Client: The target is a cupin domain from Bordetella trematum.

Target sequence: MPSTARAVYAAVNHFFLLADDGRVRALGARRAGFEGWVTGLKEAPDSAAVHGDVWERHTGGDELLTLLQGEIVLHWMDEAGAAGRQCLRAGESVIVPRGRWHRLEVTCPSQLFFATPSQGSELRRVEP

Starting binder sequence: MAITKEEAERYLELVKERIKRRVESGLIEEEDAEELVELFEKAFKVFSTPSSSADEVLKAASEVRNLPHFSQVVPAEIRKAIANAAAEALR

Consultant: All structures and binding outcomes here are computational estimates, and none has been measured.

Client: I'm curious whether R79M with L90D is predicted to hold the target more firmly than the starting design does.

Consultant: No, far less firmly, and no reliable pose emerges. The binder's Arg79 originally forms a salt bridge with target Asp46, while its Leu90 rests against target Arg124 and Arg125. Methionine cannot supply that charge and aspartate lacks leucine's nonpolar bulk, so either swap could be responsible.

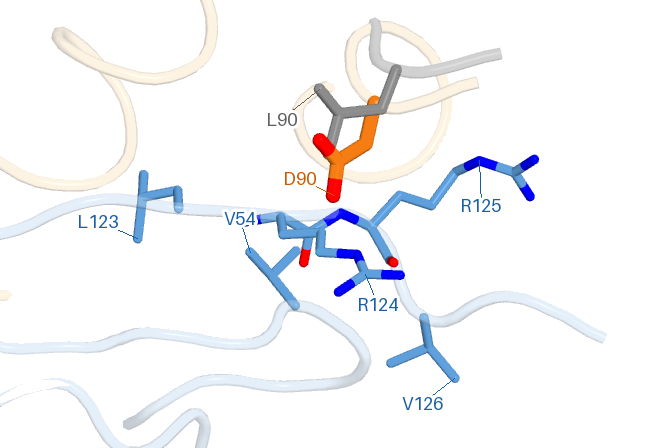
L90D overlaid on the earlier pose near target Arg124 and Arg125, with the old side chain gray, the new one orange and target residues blue. Dashes in these pictures mark polar contacts in a single prediction; some don't hold up in repeat predictions, and the text doesn't count them.

Client: Do F70L and A76G leave predicted binding unchanged?

Consultant: No, it drops sharply, without a trustworthy pose. In the starting binder, loop residue Phe70 lies against target Ala49, and Ala76 grazes target Asp46. Leucine removes a flat ring, and glycine may loosen the binder's fourth helix.

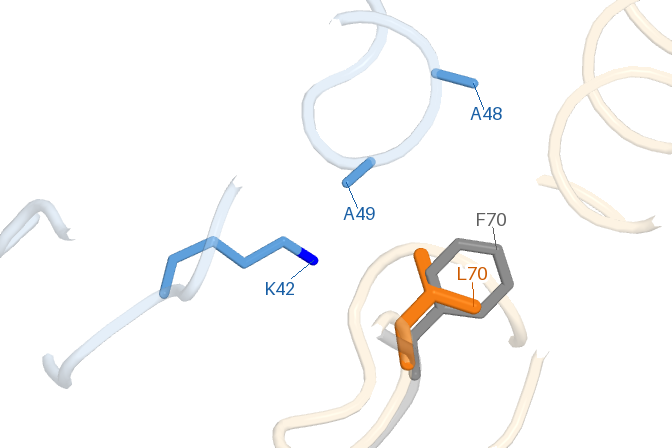
F70L near target Lys42, Ala48 and Ala49.

Client: Would L27N and D32L strengthen the modelled grip?

Consultant: No, it stays roughly where it was. Binder position 27 hydrogen-bonds to target Asn13 through its backbone, which asparagine does just as leucine did. The binder's new Leu32 touches target Ala29 as well as Gly28, but its Glu35 loses Ala29. Neither swap is kept.

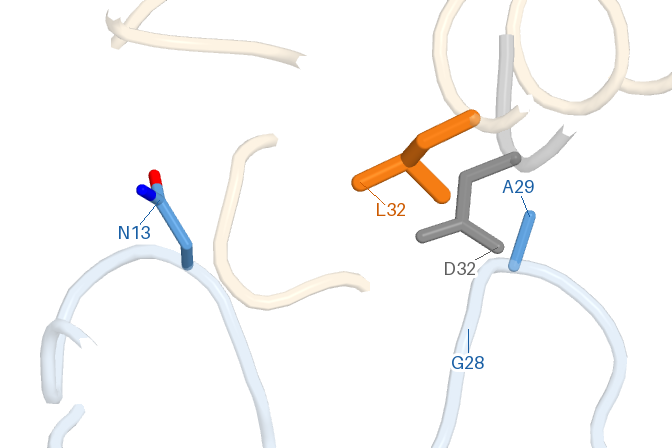
D32L beside target Gly28 and Ala29.

Client: Do L27A and H69Q reduce predicted binding?

Consultant: No, they increase it, and this becomes the current lead. The binder's Gln69 keeps histidine's hydrogen bond to the backbone of target Asn13, while its Ala27 only brushes that residue. Along the binder's loop, Leu67 and Pro68 gain contact with target Ala29 and Gly28 respectively, and Gln72 switches its hydrogen bond from target Glu43 to the Val12 backbone. The loop may be seated better, though neither swap can take sole credit.

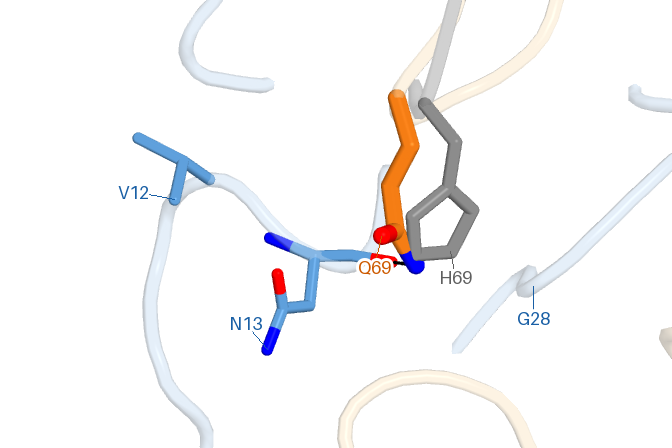
H69Q beside target Val12, Asn13 and Gly28.

Client: Is the target predicted to be held more firmly with E29Q and R79E than by the current lead?

Consultant: No, much less firmly, and the model cannot place the binder with confidence. E29Q removes the charge that pairs with target Arg6. R79E puts an acid where the lead has a positive partner for target Asp46, so repulsion is plausible.

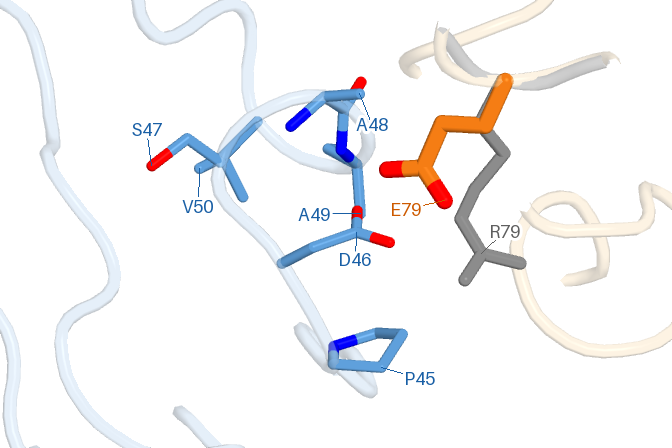
R79E overlaid on the earlier pose near target Asp46 and Ala49.

Client: Does computed binding stay the same with E29Y, S62E, L67W and P68F?

Consultant: No, it falls steeply, again with no dependable pose. The lead's Leu67 touches target Ala29, and its Pro68 nestles against target His14, Phe15, Gly28 and Ala29, where large rings may not fit. E29Y also removes the charge facing target Arg6, and S62E adds one at a marginal contact, so the cause is uncertain.

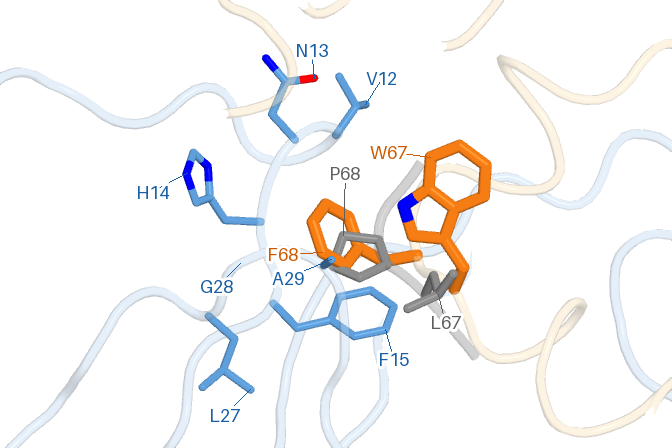
P68F and L67W near target His14, Phe15, Gly28 and Ala29.

Client: Would N66I and Q72N be expected to tighten the grip?

Consultant: No, they weaken it greatly in the model. The binder's Asn66 leans on target Arg31, which isoleucine hardly reaches. At binder position 72, asparagine is one carbon shorter than glutamine and loses the hydrogen bond to the target's Val12 backbone, suggesting that reach matters here.

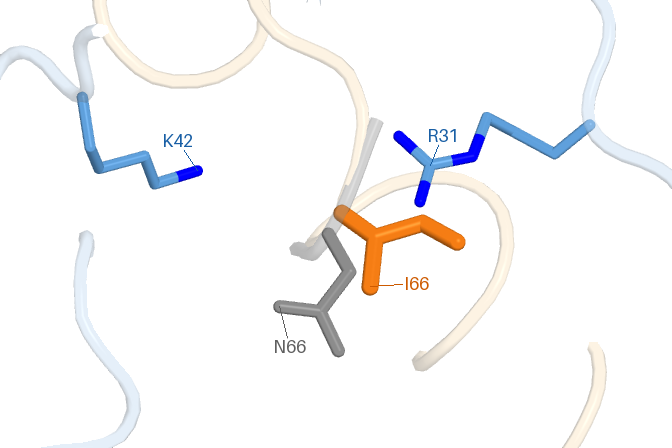
N66I near target Arg31 and Lys42.

Client: Do L67Q and Q72R lower predicted binding?

Consultant: No, they raise it, and both join the current lead. The binder's Gln67 trades leucine's contact with target Ala29 for a side-chain hydrogen bond to the target's Arg30 backbone, and its own backbone bonds to target Lys42. The binder's Arg72 lies along target Val12 and forms a salt bridge with target Glu43. Together these probably outweigh the hydrogen bonds lost at binder positions 71 and 72.

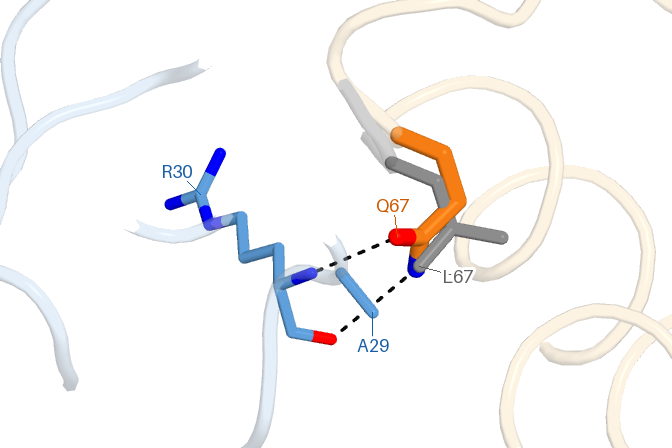
L67Q beside target Ala29 and Arg30.

Client: I'd like your view on whether E35Q with S71R gives a firmer predicted hold than the current lead.

Consultant: No, a far looser one. The binder's Gln35 still touches target Arg31 but loses glutamate's salt bridge. Its Arg71 contacts target Pro45 as serine did, with no partner for the added charge. The binder's Arg65 also loses its backbone bond to target Lys42, so the extra bulk may be disturbing the loop.

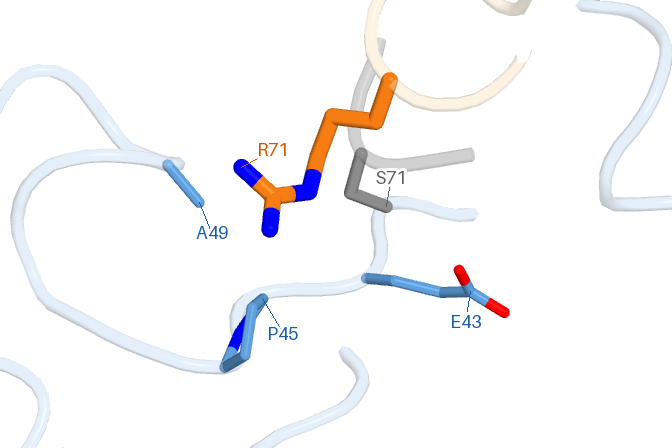
S71R near target Glu43, Pro45 and Ala49.

Client: Do N66Q, Q67L, Q69Y and R72M leave modelled binding as it is?

Consultant: No, it goes down a long way. The binder's Tyr69 preserves the bond to target Asn13, and its Gln66 gains a backbone bond to target Arg31. However, leucine at 67 cannot hydrogen-bond to the target's Arg30 backbone, and methionine at 72 touches target Val12 without pairing with Glu43. Losing those polar links likely contributes.

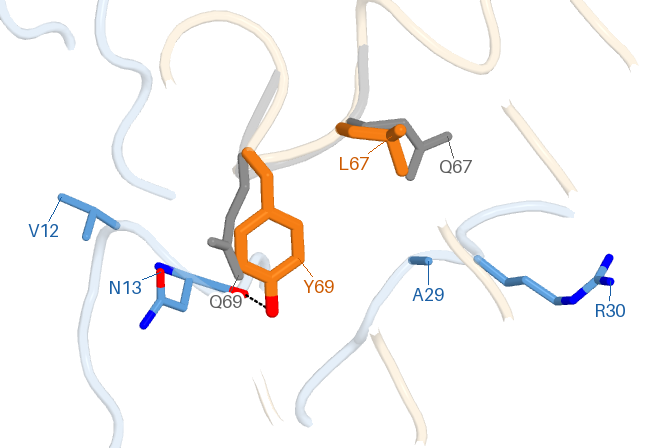
Q67L and Q69Y near target Asn13, Ala29 and Arg30.

Client: Would R79A and K80L strengthen the predicted grip?

Consultant: No, they weaken it severely. The binder's Ala79 gives up both the salt bridge to target Asp46 and the contact with target Ala49. Its Lys80 only skims target Ala48, and leucine makes no lasting contact there. Methionine, glutamate and alanine at 79 all accompany large losses, which points to the arginine, although each comes with another swap.

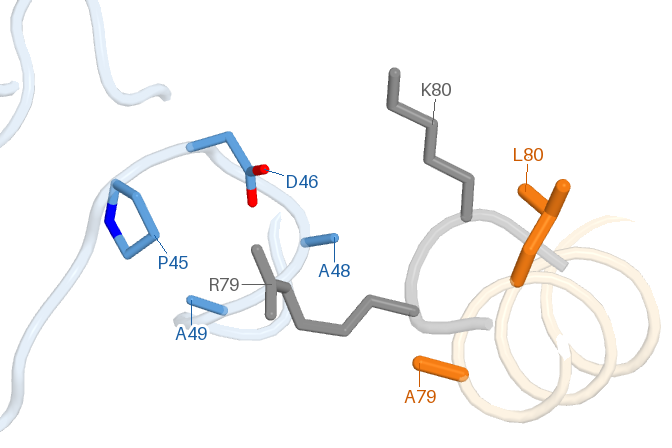
R79A and K80L near target Asp46, Ala48 and Ala49.

Client: Do E35D and R91L reduce computed binding?

Consultant: No, it holds about level, and the current lead stays. Though shorter than glutamate, the binder's Asp35 keeps the salt bridge with target Arg31. At the binder's tip, Arg91 has no stable contact and leucine only grazes target Arg125, so little changes.

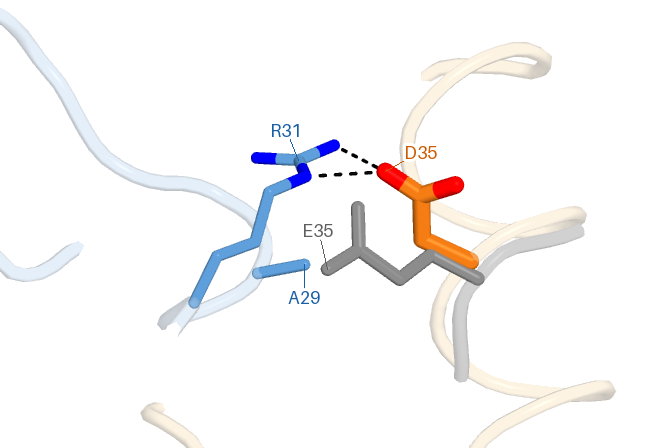
E35D near target Ala29 and Arg31.

Client: Does the model have L58E, R65M, R72E and A83D holding the target more firmly than the current lead?

Consultant: No, far less firmly, and the pose shifts. The binder's Met65 keeps only target His51 among arginine's partners, its Glu58 loses target Val54, and its Glu72 loses target Val12 and Glu43. The binder's Asp83 pairs with target Arg125 but sits close to target Asp53. Adding acids near the target's own acids probably hurts.

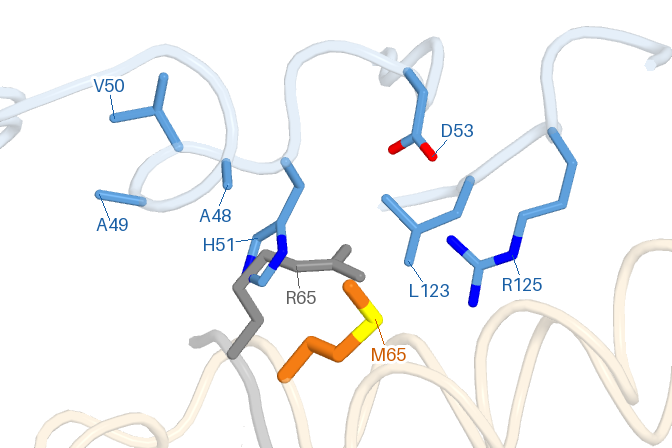
R65M near target Ala49, Val50, His51 and Asp53.

Client: Is predicted binding unchanged by N66F and P68Y?

Consultant: No, it declines steeply. The binder's Phe66 reaches target Phe15 and Val38, which asparagine does not contact firmly, and its Tyr68 touches target Asn13 but loses proline's contact with Gly28. Elsewhere, binder Asp32 and Glu35 lose target Ala29 and Arg31 respectively. The rings may gain their contacts by displacing neighbors, and the loop also gives up proline's rigidity.

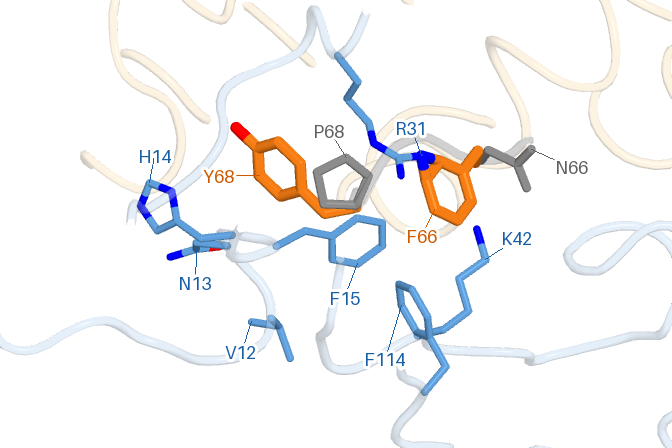
P68Y and N66F near target Asn13, His14, Phe15 and Arg31.

Client: Would E35D, L58M, Q67R and F70Y improve the modelled grip?

Consultant: No, it stays about the same, and none is adopted. The binder's Asp35 loses target Arg31 this time, and its Arg67 lacks glutamine's hydrogen bonds. Its Met58 extends beyond target Val54 to Leu123, Arg124 and Arg125, perhaps compensating, while its Tyr70 keeps target Ala49. Evidently the lost links are not indispensable in every setting.

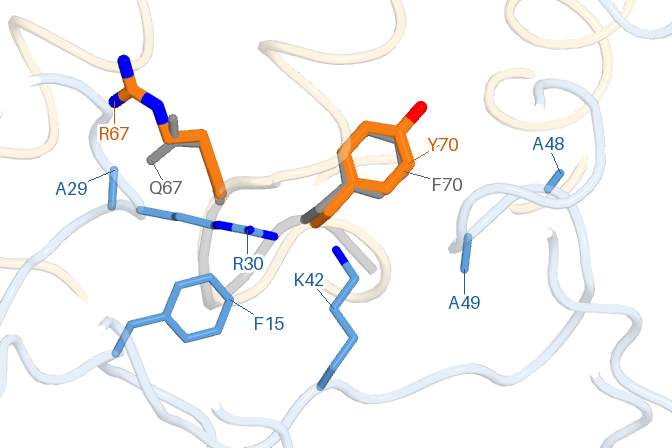
Q67R and F70Y near target Arg30, Lys42 and Ala49.

Client: Do R22L, P68Y, Q69R and R72L reduce expected binding?

Consultant: Yes, greatly. The binder's Leu22 cannot make arginine's hydrogen bond to target Asn13, and its Leu72 loses target Val12 and Glu43. Its Tyr68 leaves proline's site around target His14 and Phe15 for Ala49. The binder's Arg69 bonds to the backbones of target Asn13 and Gly28, but apparently cannot make up the difference.

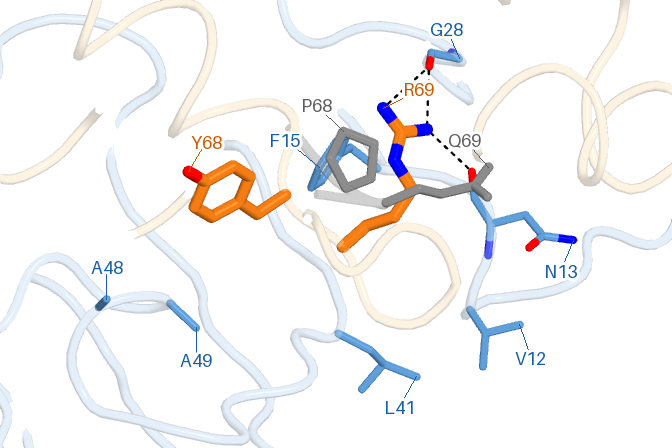
P68Y and Q69R near target Asn13, Phe15, Gly28 and Ala49.

Client: I wonder whether R21K, A54P, A61L and F70Y give a firmer predicted hold than the current lead.

Consultant: Yes, firmer, and all four are carried forward. The binder's Tyr70 rests on target Ala49 as phenylalanine did, and position 21 remains out of contact. Its Pro54 now brushes target Arg125, its Leu61 brushes target His51 and Val54, and its Pro68 adds target Asn13. These modest changes do not clearly explain the gain, and F70Y also appears in an earlier step that brings no improvement.

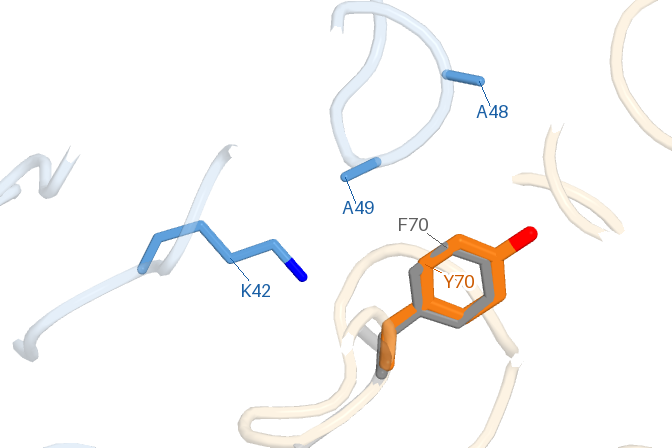
F70Y near target Lys42, Ala48 and Ala49.

Client: Do L58M and L90Q leave computed binding unchanged?

Consultant: No, it goes down. The binder's Met58 keeps leucine's contacts with target Val54 and Leu123, and its Gln90 still touches and hydrogen-bonds to target Arg125. The losses lie elsewhere: binder Glu29 releases target His14, and binder Arg65 releases target Ala48 and Asp53. A small change in seating may be responsible.

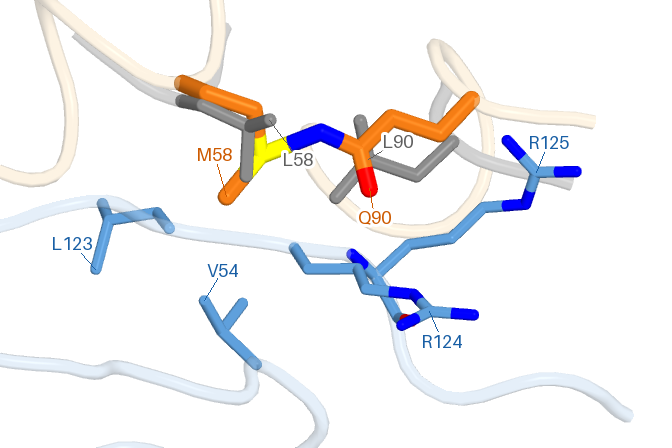
L58M and L90Q near target Val54, Leu123 and Arg125.

Client: Would E29Y, R65K, N66F and A83F strengthen the predicted grip?

Consultant: No, they weaken it substantially. The binder's Lys65 pairs with target Glu56 instead of Asp53, and its Phe66 loses asparagine's hydrogen bond to target His51. Its Tyr29 moves a hydrogen bond from target His14 to Arg6, and its Phe83 gains contacts around target His51 and Val54. The added ring contacts seem a poor exchange for the original polar network.

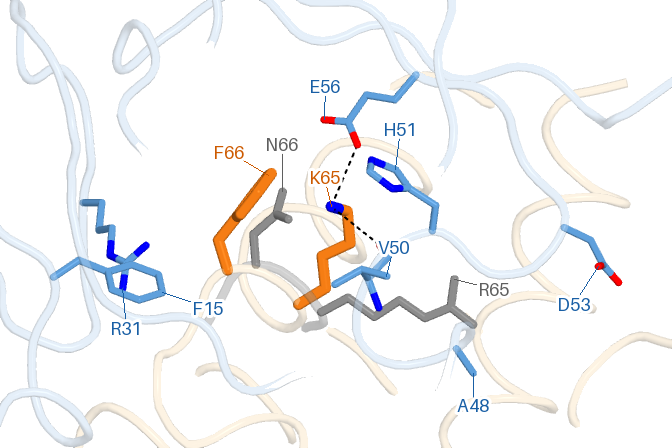
R65K and N66F near target Phe15, His51, Asp53 and Glu56.

Client: Which design comes out best overall?

Consultant: The one carrying R21K, L27A, A54P, A61L, L67Q, H69Q, F70Y and Q72R. It is predicted to bind far better than the start, with a confidently modelled interface.

Final binder sequence: MAITKEEAERYLELVKERIKKRVESGAIEEEDAEELVELFEKAFKVFSTPSSSPDEVLKALSEVRNQPQYSRVVPAEIRKAIANAAAEALR

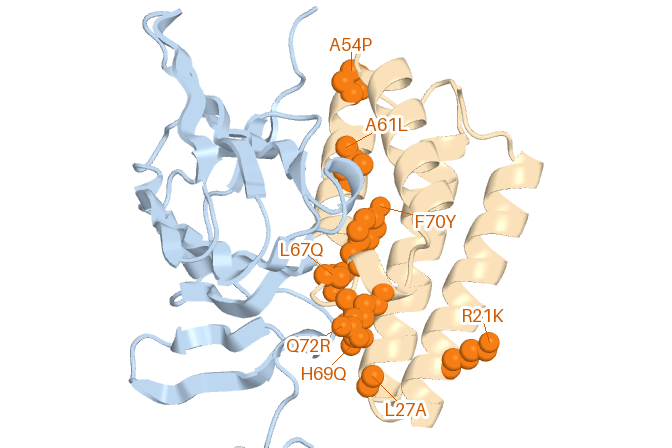
The final complex, with the target pale blue, the binder pale orange and side chains that differ from the start as orange spheres.

Client: What does this target want from a binder?

Consultant: The predictions favor an interface centered on binder positions 65 to 72 and flanked by positive charge. Binder Arg65, Arg72 and Arg79 pair with target Asp53, Glu43 and Asp46, respectively. Polar binder side chains supply hydrogen bonds: Arg22 and Gln69 to target Asn13, Glu29 to target His14, Asn66 to target His51, and Gln67 to the target's Arg30 backbone.

For packing, they favor compact proline at binder position 68 against target His14 and Phe15, phenylalanine or tyrosine at 70 against target Ala49, and leucines at 58 and 90 near target Val54 and Arg125. Binder position 27 accepts a small side chain.

They disfavor removing those arginines, placing acids opposite the target's acids, and putting bulky residues at binder positions 66, 68 or 71. Every step combines swaps, so these preferences for individual positions remain inferences.